Target, a DUF6869 domain-containing protein from Gammaproteobacteria (possibly one domain of it): MEMEEFNAWVDAYIEVHDSDGANDEHHPCYWAIEKFADMEMDFPDLNWAAMLQIISTTTSDSVIQSLAEGPLEELVELHGVEYIDKIEKEAQSNLNFRLLLRELIETTDKTIWNRILRARSDD

Starting nanobody, numbered sequentially rather than by an antibody scheme: EVQLQASGGGLVQAGGSLRLSCAASRSLDDFIAMGWYRQAPGKQRELVASIITDDYTYYPDSVKGRFAISRDNAENTVYLQMNSLKPEDTAVYYCNTQDIGTKEFWGQGTQVTVSS

Predicted starting complex, target first:
């Protein structure tokens, strides 16, 4: 994927959720939602990079909530053992990422969930 | 500020190989993507290789199978291995990186000339 395609994906994800297009499979940006799902099993690093780029670009509540309910939830459920160290490290230095983590619902793996709870805390 | 220094260009006969290097002034882990572009006289700059994170590479059809991008995190260096070079590969080659804030950084070009 070239950088222009990656940046187009990031912009389309923001647009589809800011325009209430997430419930319309014919929305011109709907493909950006589908791309996260298509990539989640085999390309978690790409989804991780895209999520970080999105939260660096916008503070929209609708976008942040959608990331937490979709791409981030799936990343943790599918790759939580592999990603928990990255999640903790990012939360130490990225306030927007901590804010995204606070929207995440309790994960299936309770050991990972307890580490997420500590990582997203100001304490 | 990020500094990128590209090197390894030169004159080579058709069918030959070159390896370009792009040394970064800070850790490659700070970037989400890295790439190589080229620009021949009178043409627009075009992408010839990109890598997003450690694993996701892309090549246009014109170089696919002949060029390979790689990274060395210990040396903060991105490489472009160019094999089976053709006269149409003659161009100035540029490396770039993108950090998480969509801020792009560009290196100075290195000339590659492929003689028939």

The target site was mostly helical. It combined nonpolar M3, F6, L46, A49 and L52 with polar Q53 and S56 and charged D45, K86 and K89, plus M1 and E2 in the N-terminal loop. All structures and outcomes here were computed, so every statement about binding is a prediction without experimental support.

The starting nanobody could not be placed reliably on the target. Each mutant was made from the best design so far and compared with it. Substitutions always refer to the nanobody.

## Mutant 1

Y58→H + I100→M was predicted to be neutral. It put a smaller, more polar ring in CDR2 and a more flexible nonpolar chain in CDR3. The binding position remained uncertain, and the starting design was kept.

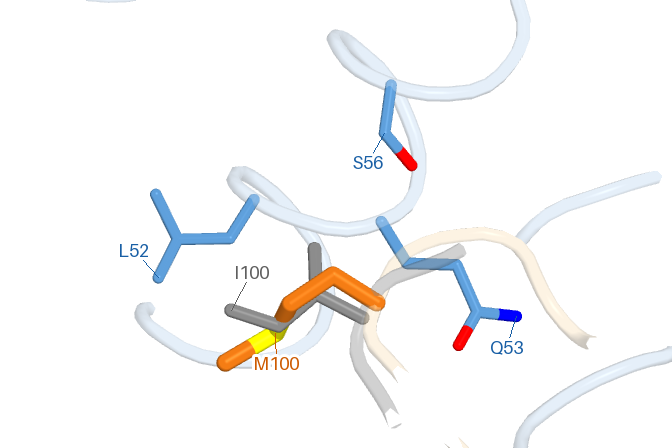
I100→M near target L52, Q53 and S56, with the old side chain gray, the new one orange and target residues blue, as in all close-ups. Throughout, dashed lines are the polar contacts of just the one model drawn; the discussion ignores those that don't recur across predictions.

## Mutant 2

T53→R + Y58→K + I100→L scored below the starting design and was dropped. It added positive charge to CDR2 and moved the side-chain branch at CDR3 position 100. Neither design had a dependable pose, so contacts could not explain the decline.

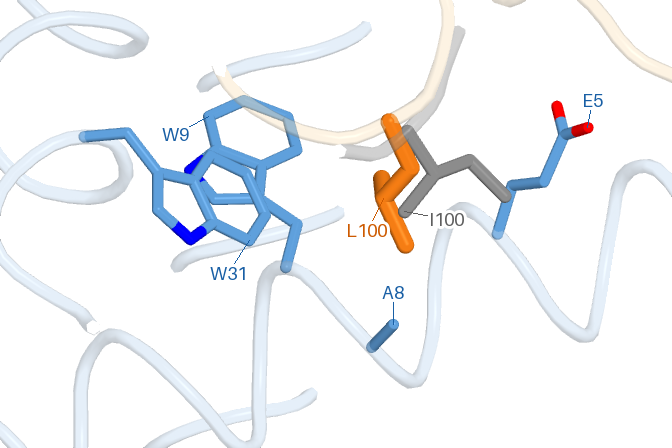
I100→L with target E5, A8, W9 and W31, the old binder overlaid on the new pose.

## Mutant 3

I32→Y + Y56→R was computed to be unfavorable. CDR1 gained an aromatic ring, while CDR2 traded one for a long cation. With no trustworthy placement to reveal a cause, the starting design stayed.

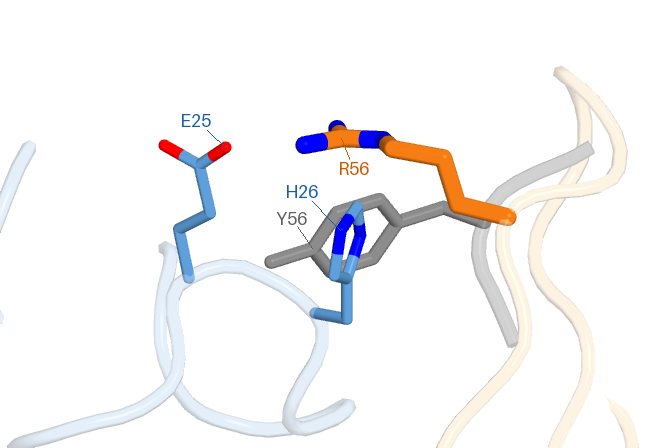
Y56→R with target E25 and H26, the old binder overlaid on the new pose.

## Mutant 4

D55→T + Y56→N was predicted to be beneficial and became the best design so far. A credible pose emerged, in which CDR2 residue T55 hydrogen-bonded to target D45, while N56 hydrogen-bonded to the backbone of target M1 and rested against L46.

A hydroxyl can donate a hydrogen bond to a carboxylate, whereas the old aspartate would probably have repelled D45. The compact amide may also have fitted better than tyrosine, although the two effects were not separated.

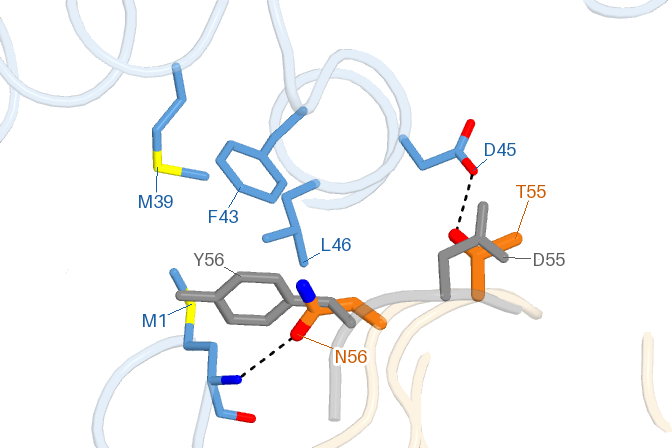
Y56→N + D55→T with target M1, M39, F43, D45 and L46.

## Mutant 5

D29→P + N56→K scored far below mutant 4 and was discarded. CDR1 residue D29 had only grazed target K89, while N56 had engaged M1 and L46. The mutant could no longer be placed reliably. Proline may have distorted CDR1, or lysine may have been too long for the space asparagine had occupied.

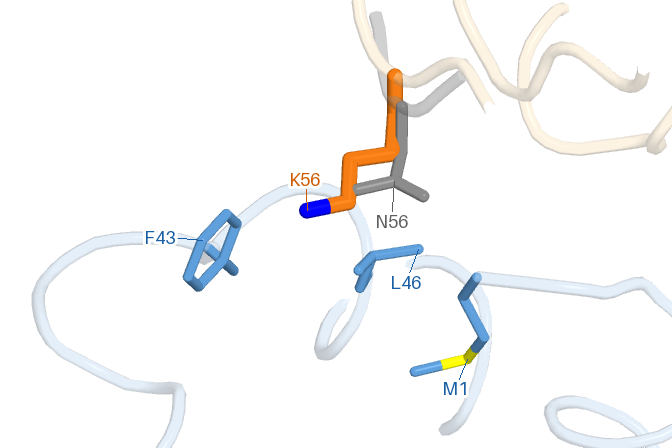
N56→K overlaid on the earlier design's pose, with target M1, F43 and L46.

## Mutant 6

T53→G + Q98→R + I100→V was computed to be strongly unfavorable, leaving mutant 4 in place. Binder T53 and I100 had made only glancing contacts, but CDR3 residue Q98 had packed against target M3 and hydrogen-bonded to N7. Arginine's bulky guanidinium group might have fitted poorly there, though without a reliable new pose no single substitution could be blamed.

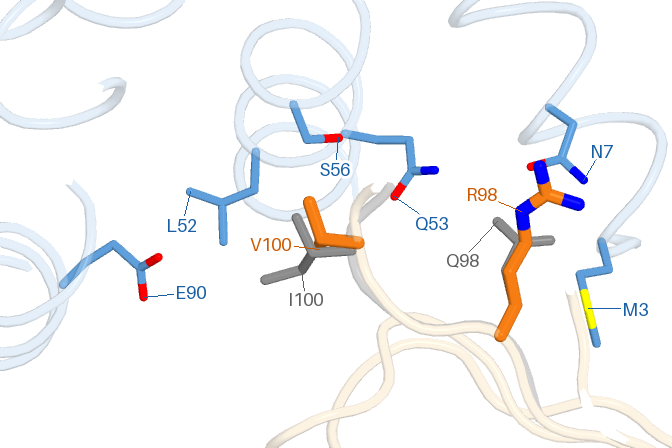
Q98→R + I100→V overlaid on the earlier design's pose, with target M3, N7, L52, Q53 and S56.

## Mutant 7

For Q98→E + I100→L, the prediction was essentially no change. E98 lost glutamine's contact with target M3 and its hydrogen bond to N7, merely brushing N7 and Q53. Meanwhile, L100 settled against target L52, which isoleucine had hardly reached. The nonpolar gain may have offset the losses, and mutant 4 was retained.

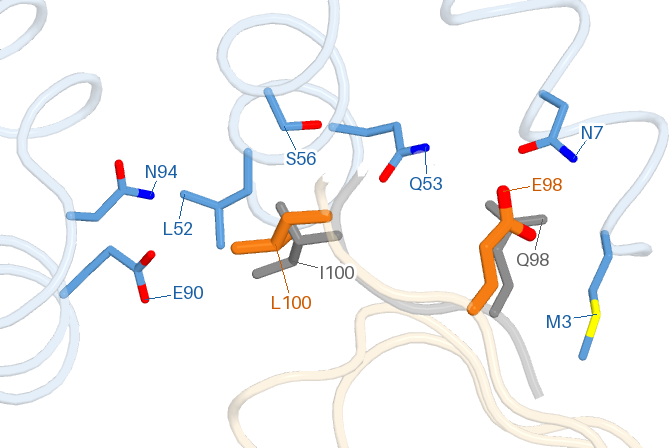
I100→L + Q98→E with target M3, N7, L52 and Q53.

## Mutant 8

N56→A + I100→L scored about level with mutant 4 and was not adopted. A56 still touched target L46 but could not make the side-chain hydrogen bond to M1. L100 packed against target L52 and Q53. Elsewhere, binder D54 gained a salt bridge to target K86, and binder T102 lost its packing against Q53. The M1 hydrogen bond thus seemed dispensable, at least alongside these gains.

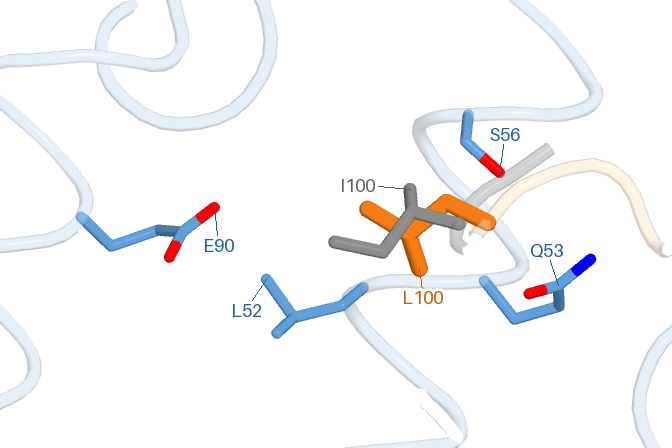
I100→L with target L52, Q53, S56 and E90.

## Mutant 9

I32→Y + T53→S + G101→E was predicted to be highly deleterious, so mutant 4 stayed. CDR1 residue I32 had lain against target F6 and A49, whereas binder T53 and G101 had been marginal contacts. The mutant lacked a dependable pose. Tyrosine may have overfilled the nonpolar spot that suited isoleucine, but the other substitutions could also have contributed.

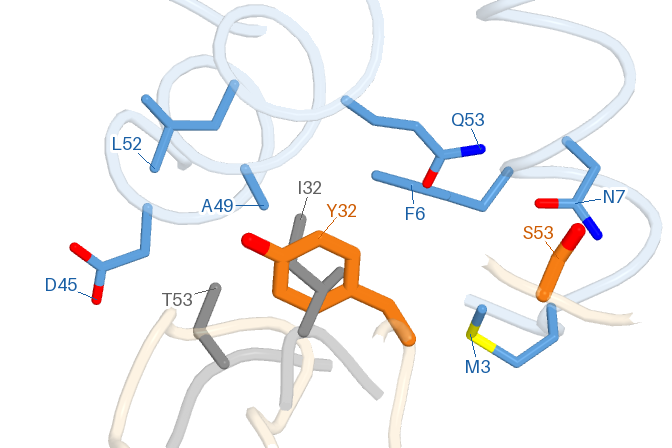
I32→Y + T53→S with target F6, D45, A49 and L52.

## Mutant 10

T53→Y + N96→I came out neutral in the prediction. Where threonine had skimmed target D45 and A49, Y53 packed against W48 and A49 and hydrogen-bonded to W48. In CDR3, I96 turned a faint contact with target M3 into nonpolar packing, while binder T102 lost its packing against Q53. The added contacts brought no clear advantage, and mutant 4 remained the best design so far.

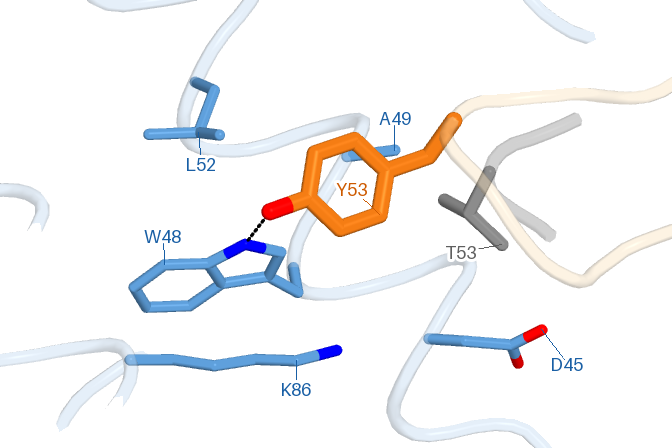
T53→Y with target D45, W48, A49, L52 and K86.

## Mutant 11

A33→F + D54→E + I100→A scored above mutant 4 and replaced it. In CDR1, F33 kept alanine's contact with target M3, now through an aromatic ring, a good partner for methionine. In CDR2, E54 formed a salt bridge to target K86, where D54 had held no steady contact. A100 packed against target L52, which I100 had only grazed.

Glutamate's extra reach and alanine's small size plausibly helped, though neither was tested alone. The gain came despite lost hydrogen bonds from binder Y58 to target E2 and from binder Q98 to target N7.

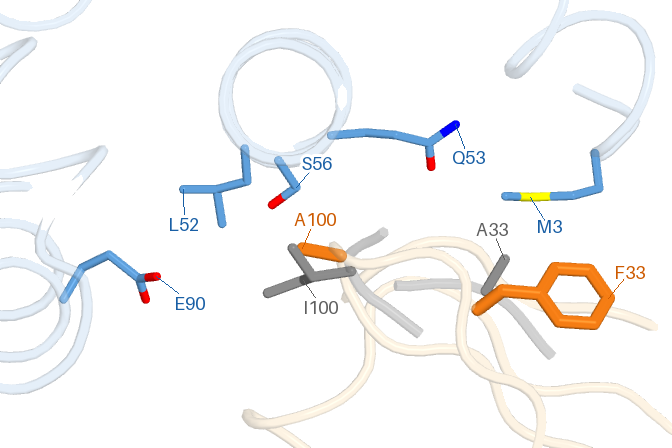
I100→A + A33→F with target M3, L52, Q53 and S56.

## Mutant 12

I32→V + G101→F was computed to be very unfavorable against mutant 11, which was kept. Valine shortened the side chain that had packed against target F6 and A49, and phenylalanine added a ring where glycine had skimmed target S56. The placement became unreliable. Like the earlier mutants carrying I32→Y, this suggested a preference for isoleucine, but position 32 never changed alone.

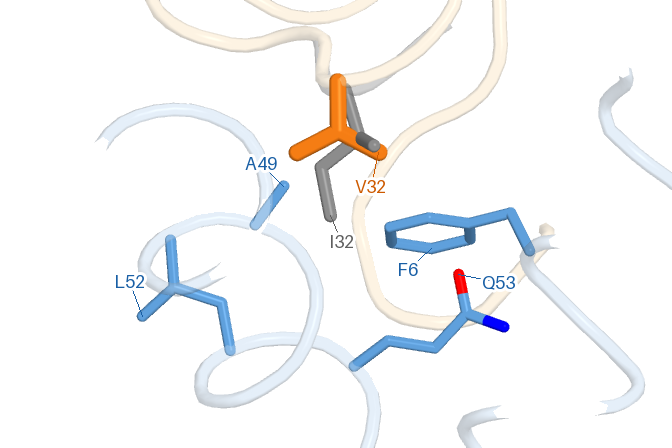
I32→V overlaid on the earlier design's pose, with target F6, A49, L52 and Q53.

## Mutant 13

Q98→H + A100→N fell far below mutant 11 in the prediction and was set aside. By then binder Q98 was only brushing target M3, N7 and Q53, while A100 sat against L52. No credible pose remained. A polar amide beside that leucine was a plausible cause, although the histidine ring could not be ruled out.

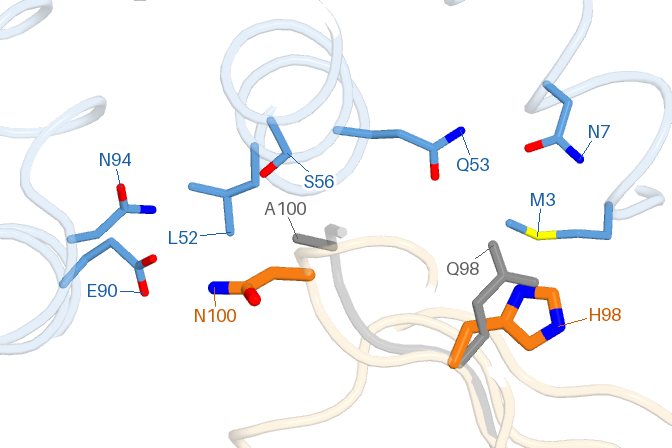
A100→N + Q98→H overlaid on the earlier design's pose, with target M3, N7, L52 and Q53.

## Mutant 14

T53→G + G101→R was computed to be favorable and became the best design so far. In mutant 11, binder T53 had hydrogen-bonded to target D45 and packed against D45 and A49. G53 hardly touched D45, but its neighbors E54 and T55 gained backbone hydrogen bonds to that residue. R101, like glycine, only skimmed target S56.

Glycine may have let CDR2 turn its backbone toward D45. T53→G had also been part of mutant 6, which scored far below its parent, so any benefit probably depended on the surrounding sequence.

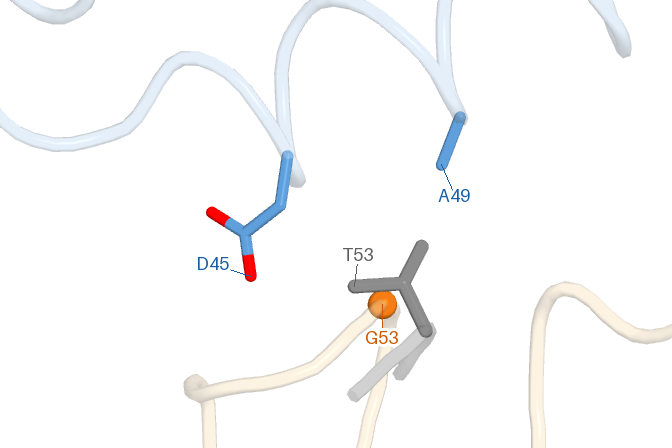
T53→G with target D45 and A49.

## Mutant 15

Q98→K + K103→N was predicted to be beneficial relative to mutant 14, and both CDR3 substitutions were carried forward. K98 grazed target M3 just as glutamine had, and position 103 made no steady contact before or after. Their own contacts therefore did not explain the gain. Binder A100 did acquire a backbone hydrogen bond to target S56, hinting at a shift in the loop.

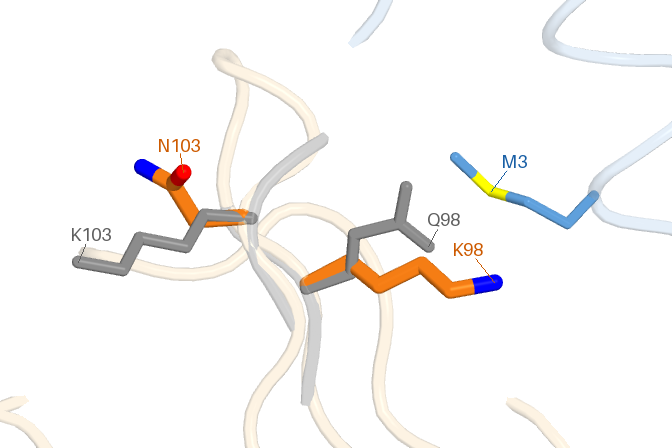
Q98→K + K103→N with target M3.

## Mutant 16

A100→N + R101→Q scored far below mutant 15 and was not kept. Binder A100 had packed against target L52 and hydrogen-bonded to S56 through its backbone, whereas R101 had only brushed S56. As in mutant 13, asparagine at position 100 coincided with an unreliable pose. That suggested a poor match to L52, though the loss of arginine might also have mattered.

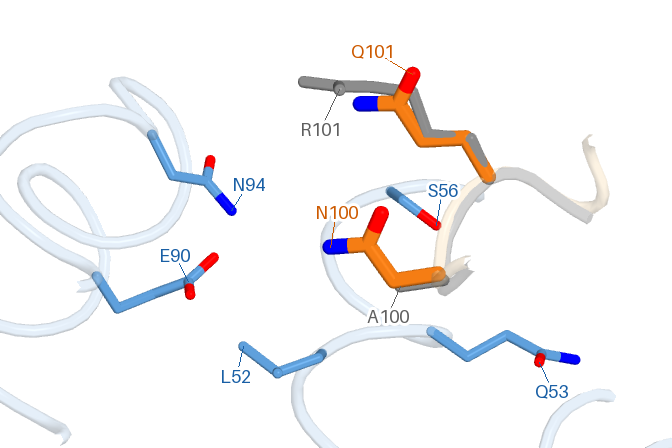
A100→N + R101→Q overlaid on the earlier design's pose, with target L52, Q53, S56 and E90.

## The final design

Mutant 15 was the best overall, with a confidently modelled interface and a predicted result far above the start. It carried A33→F + T53→G + D54→E + D55→T + Y56→N + Q98→K + I100→A + G101→R + K103→N.

Final sequence: EVQLQASGGGLVQAGGSLRLSCAASRSLDDFIFMGWYRQAPGKQRELVASIIGETNTYYPDSVKGRFAISRDNAENTVYLQMNSLKPEDTAVYYCNTKDARTNEFWGQGTQVTVSS

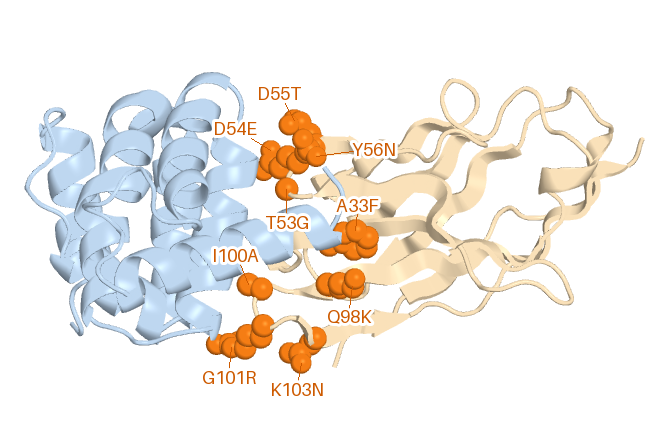
The whole final complex, with the target pale blue, the binder pale orange and side chains that differ from the start as orange spheres.

## What this target wants from a binder

The predictions favored nonpolar side chains over the target's hydrophobic surface. Binder I32 covered F6 and A49, F33 met M3, and I52 packed against M1, M3, F6 and L46. Position 100 suited a nonpolar residue against target L52, with leucine tolerated and the retained alanine also bonding to S56 through its backbone.

Around that core, they favored matched polar groups. Acidic binder residues D29 and E54 paired with target K86. Target D45 took hydrogen bonds from the T55 hydroxyl and the backbone of positions 54 and 55, next to a flexible G53. A compact side chain at position 56 fitted against target L46, with asparagine also reaching the M1 backbone, and binder Y58 rested on target E2.

The predictions argued against an acid at position 55, long cations at 56, asparagine at 100, and tyrosine or valine at 32. Proline at 29, arginine or histidine at 98, and glutamate, phenylalanine or glutamine at 101 also appeared only in mutants that scored much lower. Because substitutions always came in groups, these cautions remained inferences about individual positions.